Tuning a minibinder against an AraC family regulator from Bizionia

The surface this binder covers is a largely hydrophobic stretch of beta strands, bordered by lysines and an N-terminal helix. It belongs to an AraC family transcriptional regulator from Bizionia, and the 94-residue minibinder lays its first two helices across it. All structures and outcomes here are computed predictions, with no experiment behind them.

Target sequence: MNMLHNIAQGLEHSEQIVLKNLFNSESSNLTAVSLKREVILPKRIASTKTKILVVKGEIDFNMEGQSFRLAMFDTYNVPLEQAYCIQAYNDAVFLVLAEH

Starting binder: EEEEEEEEEEEARELFEIIRDIVIELAEFAFEESDDDDEEEDERELRKLERTVVFLVETFLPDDGDDDELKEERVRRFQRILREVFRRRRRRRR

In silico complex, binder last:
């Protein structure tokens, strides 16, 4: 139904981070994440091929020695074994695909 | 066996429906952020969404071997849905 709009609305109810798995199979996982403004999704490591798609708002994608802004509909392919964290610049929603 | 083939067809349908619903929601997010009177901004957003549809199809929908025509048809279906949502939302704004 309104999967992405529902997790965005969770931020209006004082939630800081909302995660919802949209699809999970043996070969891939698709997760939607919403972050309240300035909230940080804690450090994680891209142990499998990982792709990011921003669908609302803006996020800062932080890696060792490199940081950049992703806006609505921007995508990024995270290098394998790359440690990263994500901080919302404003209330944001993005998709994370992990592939095997 | 027929059970294994049936499971693959059901999973493909579920993924297709998830991607379809995502495409619709992305179009809705785009309209929530855009100015009603800026046709050039709408065109830029539509172009971005059309590229996002290609990204979603290439990333999430299984490739049935080397059949590029099937992938292109899936892209066209989702892009048509996207344009229909854009057209309906513009009518509502007016």
């Amino acid at each position: 139904m309104n999967m992405l709009h529902n997790i965005a609305q969770g931020l209006e109810h004082s939630e800081q981070i909302v995660l919802k798995n949209l699809f999970n199979s043996e070969s891939s996982n698709l997760t939607a994440v919403s972050l309240k403004r300035e909230v940080i999704l804690p450090k994680r490591i891209a142990s499998t091929k990982t792709k990011i798609l921003v669908v609302k708002g803006e996020i800062d994608f932080n890696m060792e020695g490199q940081s950049f802004r992703l806006a609505m509909f921007d995508t990024y392919n995270v290098p394998l074994e790359q440690a990263y964290c994500i901080q919302a610049y404003n209330d944001a929603v993005f998709l994370v695909l992990a592939e095997h | 066996e027929e059970e294994e083939e049936e499971e693959e067809e059901e999973e493909a349908r579920e993924l297709f429906e998830i991607i379809r619903d995502i495409v619709i929601e992305l179009a809705e997010f785009a309209f929530e952020e855009s100015d009603d009177d800026d046709e050039e901004e709408d065109e830029r957003e539509l172009r971005k969404l059309e590229r996002t549809v290609v990204f979603l199809v290439e990333t999430f929908l299984p490739d049935d071997g080397d059949d590029d025509e099937l992938k292109e048809e899936r892209v066209r279906r989702f892009q048509r849905i996207l344009r229909e949502v854009f057209r309906r939302r513009r009518r509502r704004r007016r």

Trial 1 makes I18V/E45M/K48R/L49V. In the starting binder, Ile18 on helix 1 rests on target Phe23. On helix 2, Lys48 and Leu49 lie against target Phe73, while Glu45 grazes that ring and target Met72. The variant ranks higher and becomes the best design so far. Val18 and Val49 keep their partners, Met45 brushes target Met72, and Arg48 hydrogen bonds to the Met72 backbone. Binder Glu14 and Ile22 also gain contact with target Phe23 and Leu22, respectively. Smaller side chains may let the helices settle better, but no single mutation can take the credit.

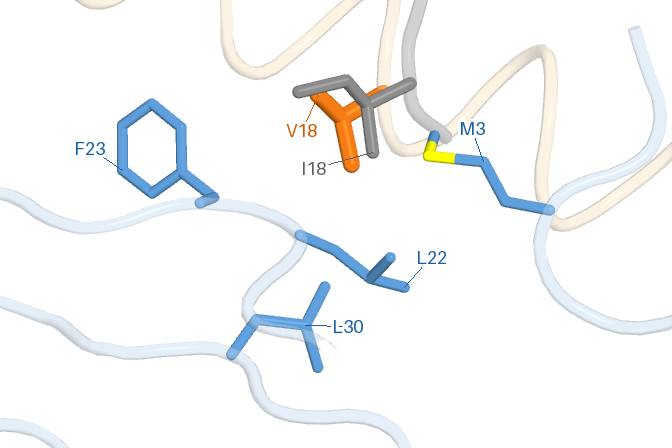
I18V, with the old side chain in gray, the new one in orange, and target Met3, Leu22, Phe23 and Leu30 in blue. Dashes in these pictures mark polar contacts in a single prediction; only those that persist from model to model count as bonds in the text.

Trial 2 is E11Q/R80E. Binder Glu11 touches target Phe23 and hydrogen bonds to target Ser25, while Arg80 on helix 3 has no lasting target contact. The predicted effect is neutral, so neither mutation is kept. Gln11 only skims those partners and Glu80 stays uninvolved, suggesting that the hydrogen bond contributes little.

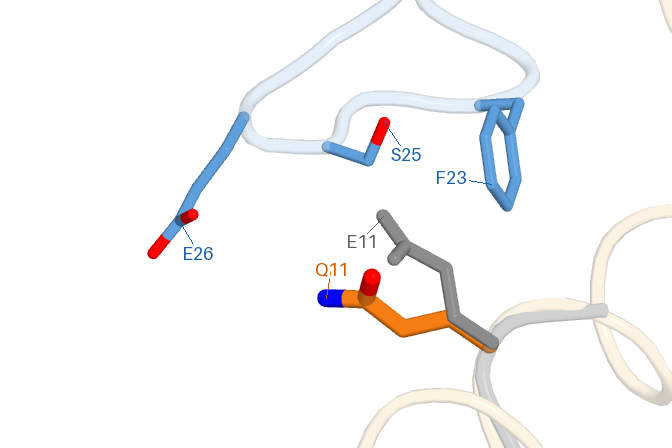
E11Q beside target Phe23, Ser25 and Glu26.

Trial 3 combines E25Y/E28R/F29Y/R48Q. Binder Glu25 hydrogen bonds to the backbone of target Met3, Leu4 and His5, and to the His5 side chain. Phe29 nestles among target Leu4, His5, Val55 and Lys56, Glu28 grazes target Asn2 and His5, and Arg48 bonds to the target Met72 backbone. Predicted affinity is far lower, and no reliable complex emerges. A carboxylate suits the exposed NH groups at the start of a helix, so losing Glu25 is one plausible cause.

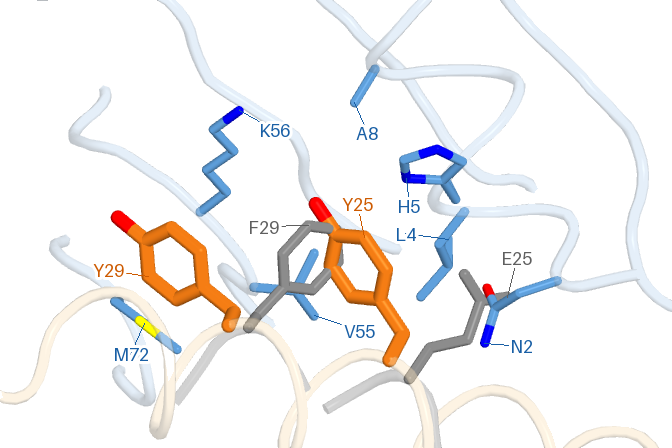
E25Y and F29Y with target Asn2, Leu4, His5, Val55 and Lys56.

Trial 4 makes F55W/T59Y on helix 2. Binder Phe55 covers target Lys51, Leu53 and Thr75, and Thr59 hydrogen bonds to target Lys51 while touching Leu97. The pair is expected to hurt. Trp55 additionally reaches target Leu97 and Tyr59 reaches target Glu99, but the bond to Lys51 disappears and binder Glu14 leaves target Phe23. The added bulk apparently fails to repay those losses.

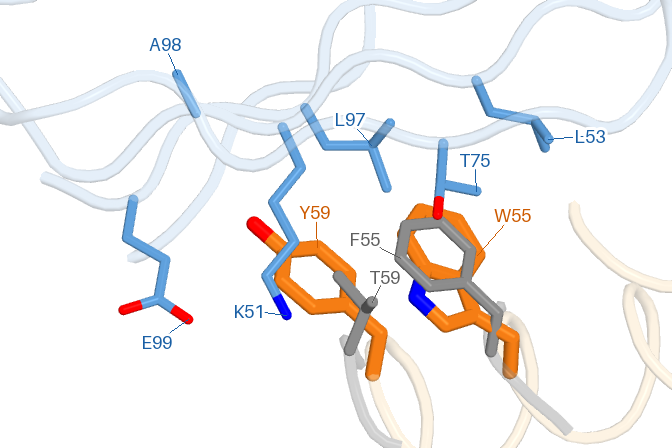
F55W and T59Y near target Lys51, Leu53, Thr75, Leu97 and Glu99.

In trial 5, E14Y/E33M replaces binder glutamates that touch target Phe23 and Met72, respectively. The ranking is essentially unchanged, and the trial 1 design stays. Both new side chains keep the same partners, while binder Leu26 loses target Phe73. Extra hydrophobic surface seems to offer little at these positions.

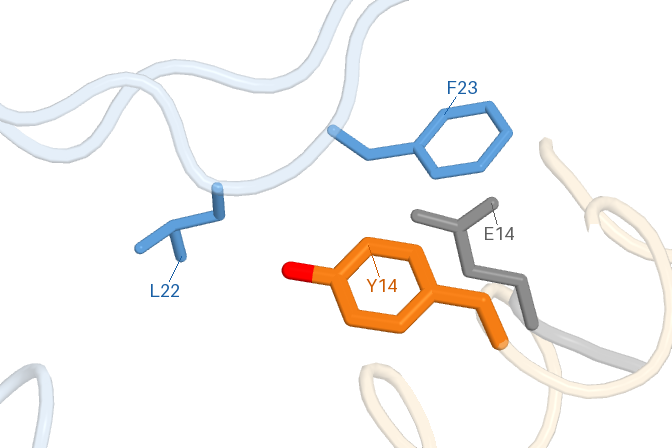
E14Y next to target Leu22 and Phe23.

Trial 6 is F55V/R90K. Binder Phe55 lies over target Lys51, Leu53 and Thr75, and Arg90 on helix 3 makes no persistent contact. Predicted affinity is higher, and both mutations carry forward. The binder's new Val55 retains target Leu53 and Thr75. Binder Thr52 gains a hydrogen bond to the target Phe73 backbone, and Thr59 and Phe60 reach target Glu99 and Asn29, although Leu26 loses target Phe73. With Lys90 also off the interface, the likely explanation is that removing the ring lets helix 2 seat better, consistent with the tryptophan result.

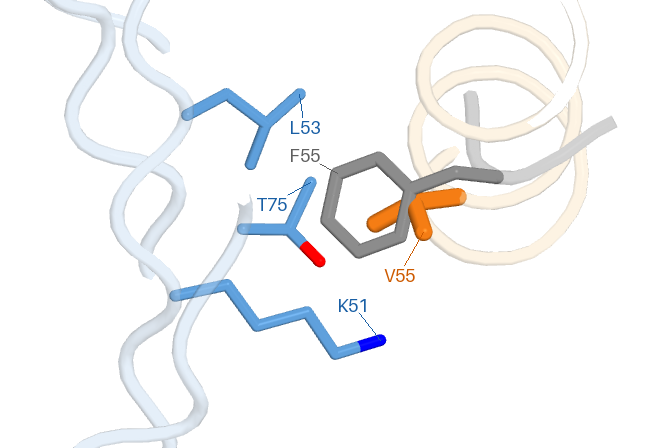
F55V facing target Lys51, Leu53 and Thr75.

Trial 7 makes L15N/M45A. In the best design so far, Leu15 leans on target Phe23 and Met45 on target Phe73. The predicted effect is strongly negative. Asn15 still meets Phe23, but Ala45 has no stable partner. Despite some new contacts with both rings, binder Thr52 loses its backbone hydrogen bond, and Arg48 loses a salt bridge it had formed with target Asp74. Poorer hydrophobic cover for the two rings probably matters.

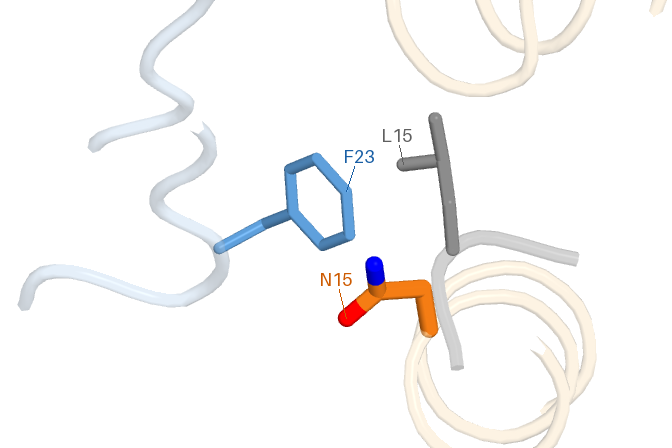
L15N against target Phe23.

Trial 8 is T52N/D63A. Binder Thr52 touches target Leu53 and hydrogen bonds to the Phe73 backbone, while Asp63 sits in a binder loop without steady target contact. This variant is superior by the score and becomes the best design so far. Asn52 keeps both interactions and also presses against Phe73, though the Arg48 salt bridge and the contact of binder Val55 with target Leu53 lapse. Asparagine's longer reach may fit the strand better, but an indirect effect of Ala63 cannot be excluded.

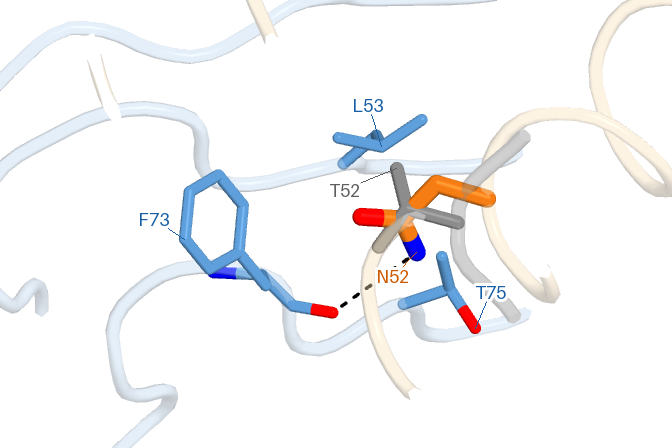
T52N with target Leu53, Phe73 and Thr75.

Trial 9 combines D21V/F29H/R48L/F60T. Binder Asp21 lightly touches target Met1, and Arg48 now only skims target Met72 and Phe73. Phe29 fills its site beside the target's N-terminal helix, and Phe60 contacts target Ser28, Asn29, Leu30 and Leu97. The design ranks far lower and cannot be placed with confidence. Swapping both phenylalanines for smaller, polar residues may weaken two separate anchors.

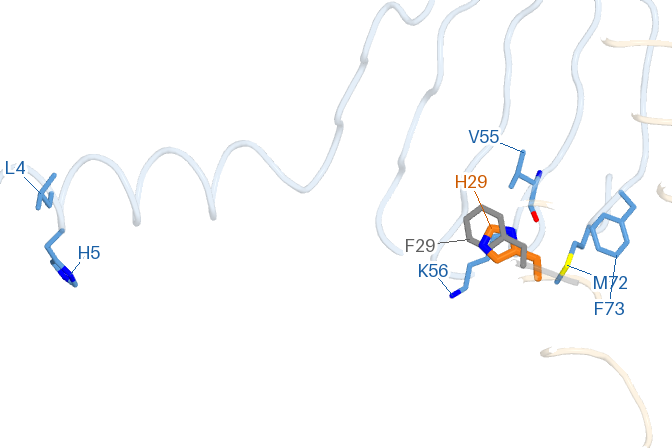
F29H among target Leu4, His5, Val55 and Lys56.

Trial 10 makes L26M/D64N. Binder Leu26 sits on target Val55, and the loop residue Asp64 has no regular target partner. Predicted affinity is about the same, and the pair is not kept. Met26 holds Val55 and adds target Phe73, while Asn64 stays unengaged. The site seems to tolerate a flexible hydrophobic residue without rewarding the extra contact.

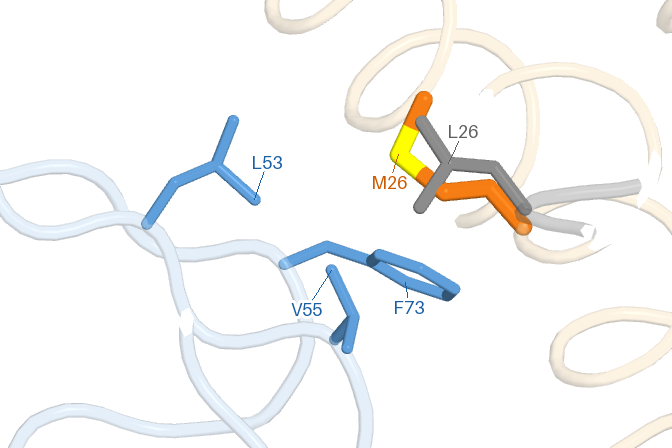
L26M near target Leu53, Val55 and Phe73.

Trial 11 is I22V/L26Q. Binder Ile22 lies against target Leu22 and Leu30, and Leu26 against target Val55. The predicted effect is negative. Val22 makes only glancing contact with the surrounding target leucines, while Gln26 remains on Val55. A few contacts appear elsewhere along helix 1, but they probably cannot offset a shortened side chain, an amide on a nonpolar patch, or both.

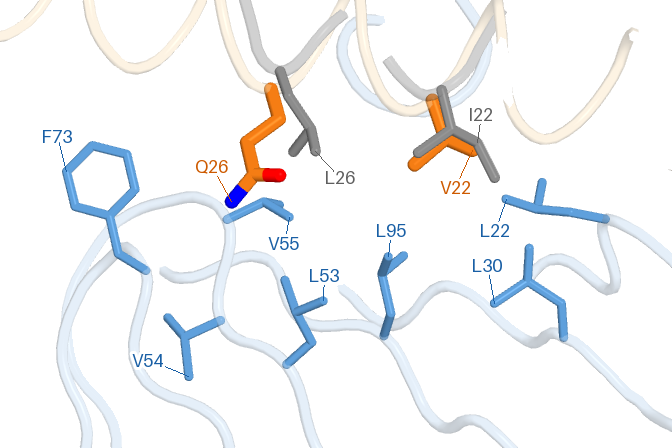
I22V and L26Q over target Leu22, Leu30, Val55 and Leu95.

Trial 12 makes F29L/L56M. Binder Phe29 spans target Leu4, His5, Val55 and Lys56, and Leu56 rests on target Leu53. The variant ranks lower. Leu29 retains only target Val55, Met56 scarcely reaches target Leu53 and Leu97, and binder Glu32 loses its hydrogen bond to target His5. Both replacements are hydrophobic, which suggests that shape matters too.

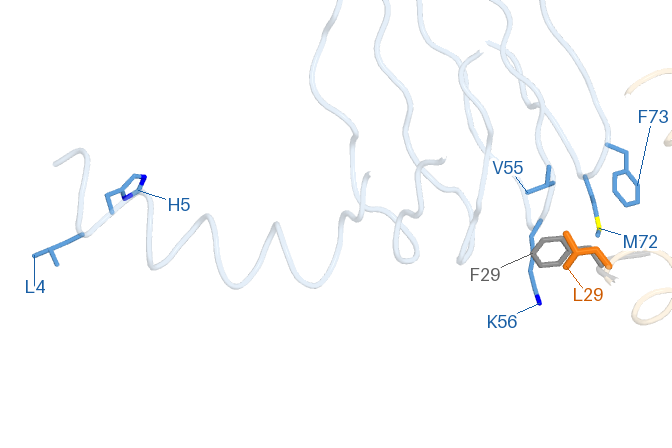
F29L with target Leu4, His5, Val55 and Lys56.

Trial 13 combines E25W/A30D/R48W/T59F. Binder Glu25 caps the target's N-terminal helix, Ala30 touches target Phe73, Arg48 grazes target Met72 and Phe73, and Thr59 hydrogen bonds to target Lys51. The set is expected to hurt badly, and it yields no trustworthy binding arrangement. Likely contributors are the loss of two hydrogen-bonding side chains and a new charge beside Phe73.

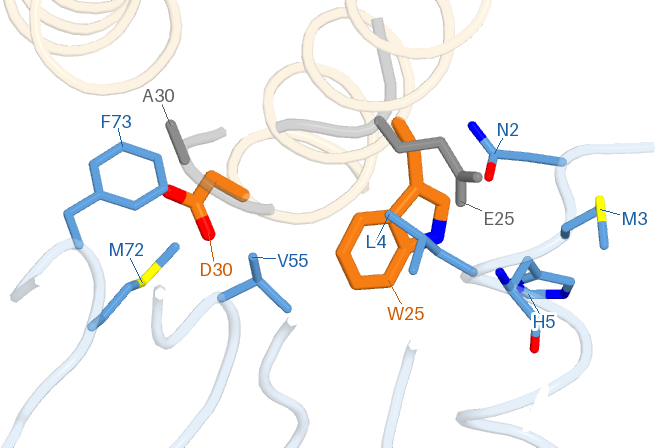
E25W and A30D near target Met3, Leu4, His5 and Phe73.

Trial 14 is F29S/M45L. Binder Phe29 bridges the target's helix and strand, and Met45 contacts target Phe73. Predicted affinity is much lower. Neither new residue holds a steady contact, and the binder shifts, with Ile22 leaving target Leu30, Ala30 leaving target Phe73, and Glu25 losing its bond to the target His5 side chain. Serine is probably too small to hold the ring's place.

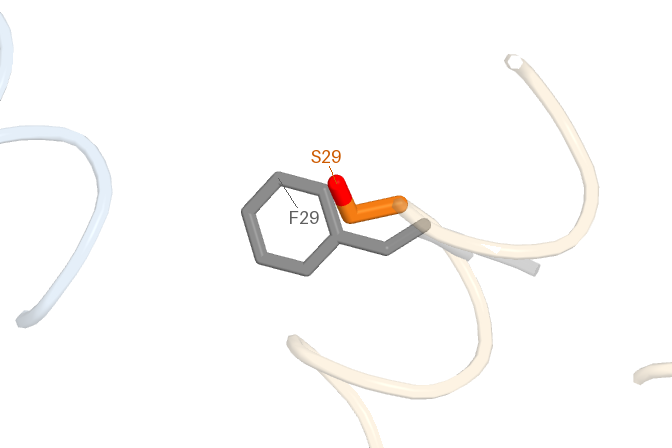
F29S, with the old binder laid onto the new pose and no target residue near enough to draw.

Trial 15 makes F29M/M45H, again replacing the binder's ring beside target His5 and its methionine on target Phe73. The result is far inferior by the score. Met29 reaches target Leu4, Val55 and Phe73 but misses His5 and Lys56, and His45 finds no lasting partner. Binder Glu25 stops hydrogen bonding to His5, and Ile22 loses target Leu30. The ring may help position His5, though the change at binder position 45 could also be responsible.

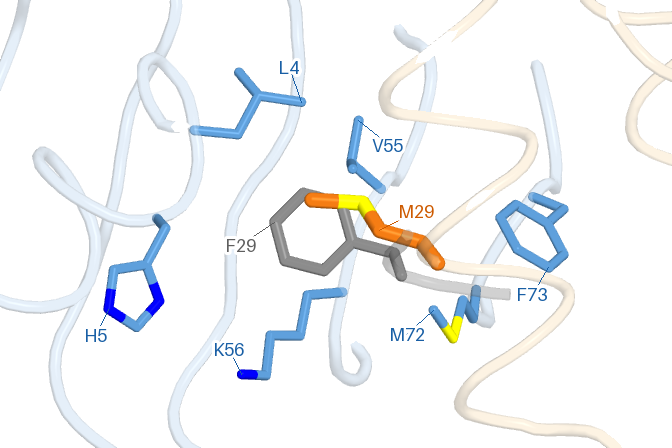
F29M among target Leu4, His5, Val55, Lys56 and Phe73.

Trial 16 is L26I/E32Q. Binder Leu26 touches target Val55, and Glu32 hydrogen bonds to target His5. The design ranks lower. Ile26 adds target Phe73, Gln32 bonds to target Lys56 instead of His5, and binder Glu28 and Asn52 gain interactions with target His5 and Thr75. These contacts do not readily explain the decline.

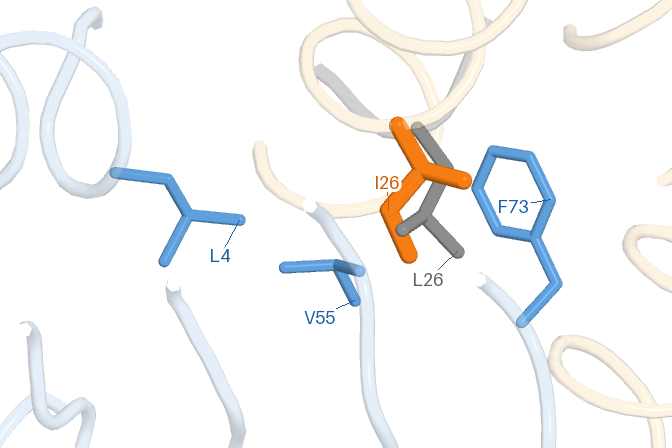
L26I beside target Leu4, Val55 and Phe73.

The best design overall comes from trial 8 and carries I18V/E45M/K48R/L49V/T52N/F55V/D63A/R90K. It ranks far higher than the start, with a confidently predicted interface.

Final binder: EEEEEEEEEEEARELFEVIRDIVIELAEFAFEESDDDDEEEDERMLRRVERNVVVLVETFLPADGDDDELKEERVRRFQRILREVFRRRKRRRR

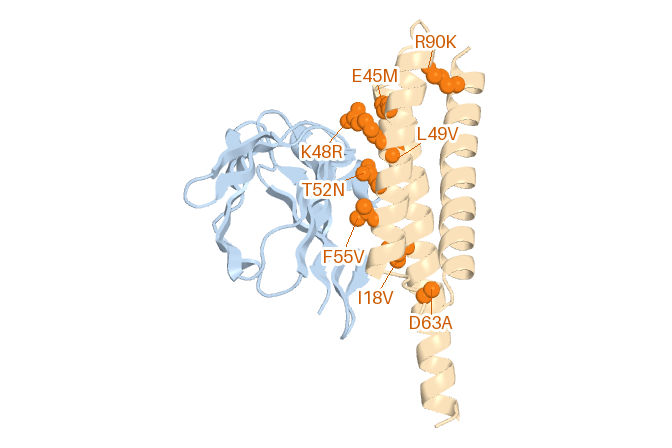
The final complex, with the target in pale blue, the binder in pale orange, and side chains that differ from the start as orange spheres.

On binder helix 1, the predictions favor glutamate at 25 to cap the target's N-terminal helix and phenylalanine at 29 to span target Leu4, His5, Val55 and Lys56. Every variant replacing either ranks lower, though always with other mutations present. They also favor aliphatic residues on the target's strands: Leu15 on target Phe23, Ile22 on target Leu22 and Leu30, and leucine or methionine at 26 on target Val55.

Around target Phe73, the preferred binder set is Ala30, Met45, Val49 and Asn52, whose amide bonds to the backbone. Further along helix 2, the predictions favor a compact valine at 55, Leu56 on target Leu53, Thr59 hydrogen bonding to target Lys51, and Phe60 over target Leu30 and Leu97. They argue against large aromatics at 55 and 59, polar replacements at the hydrophobic anchors, and assuming that an added contact makes a better design.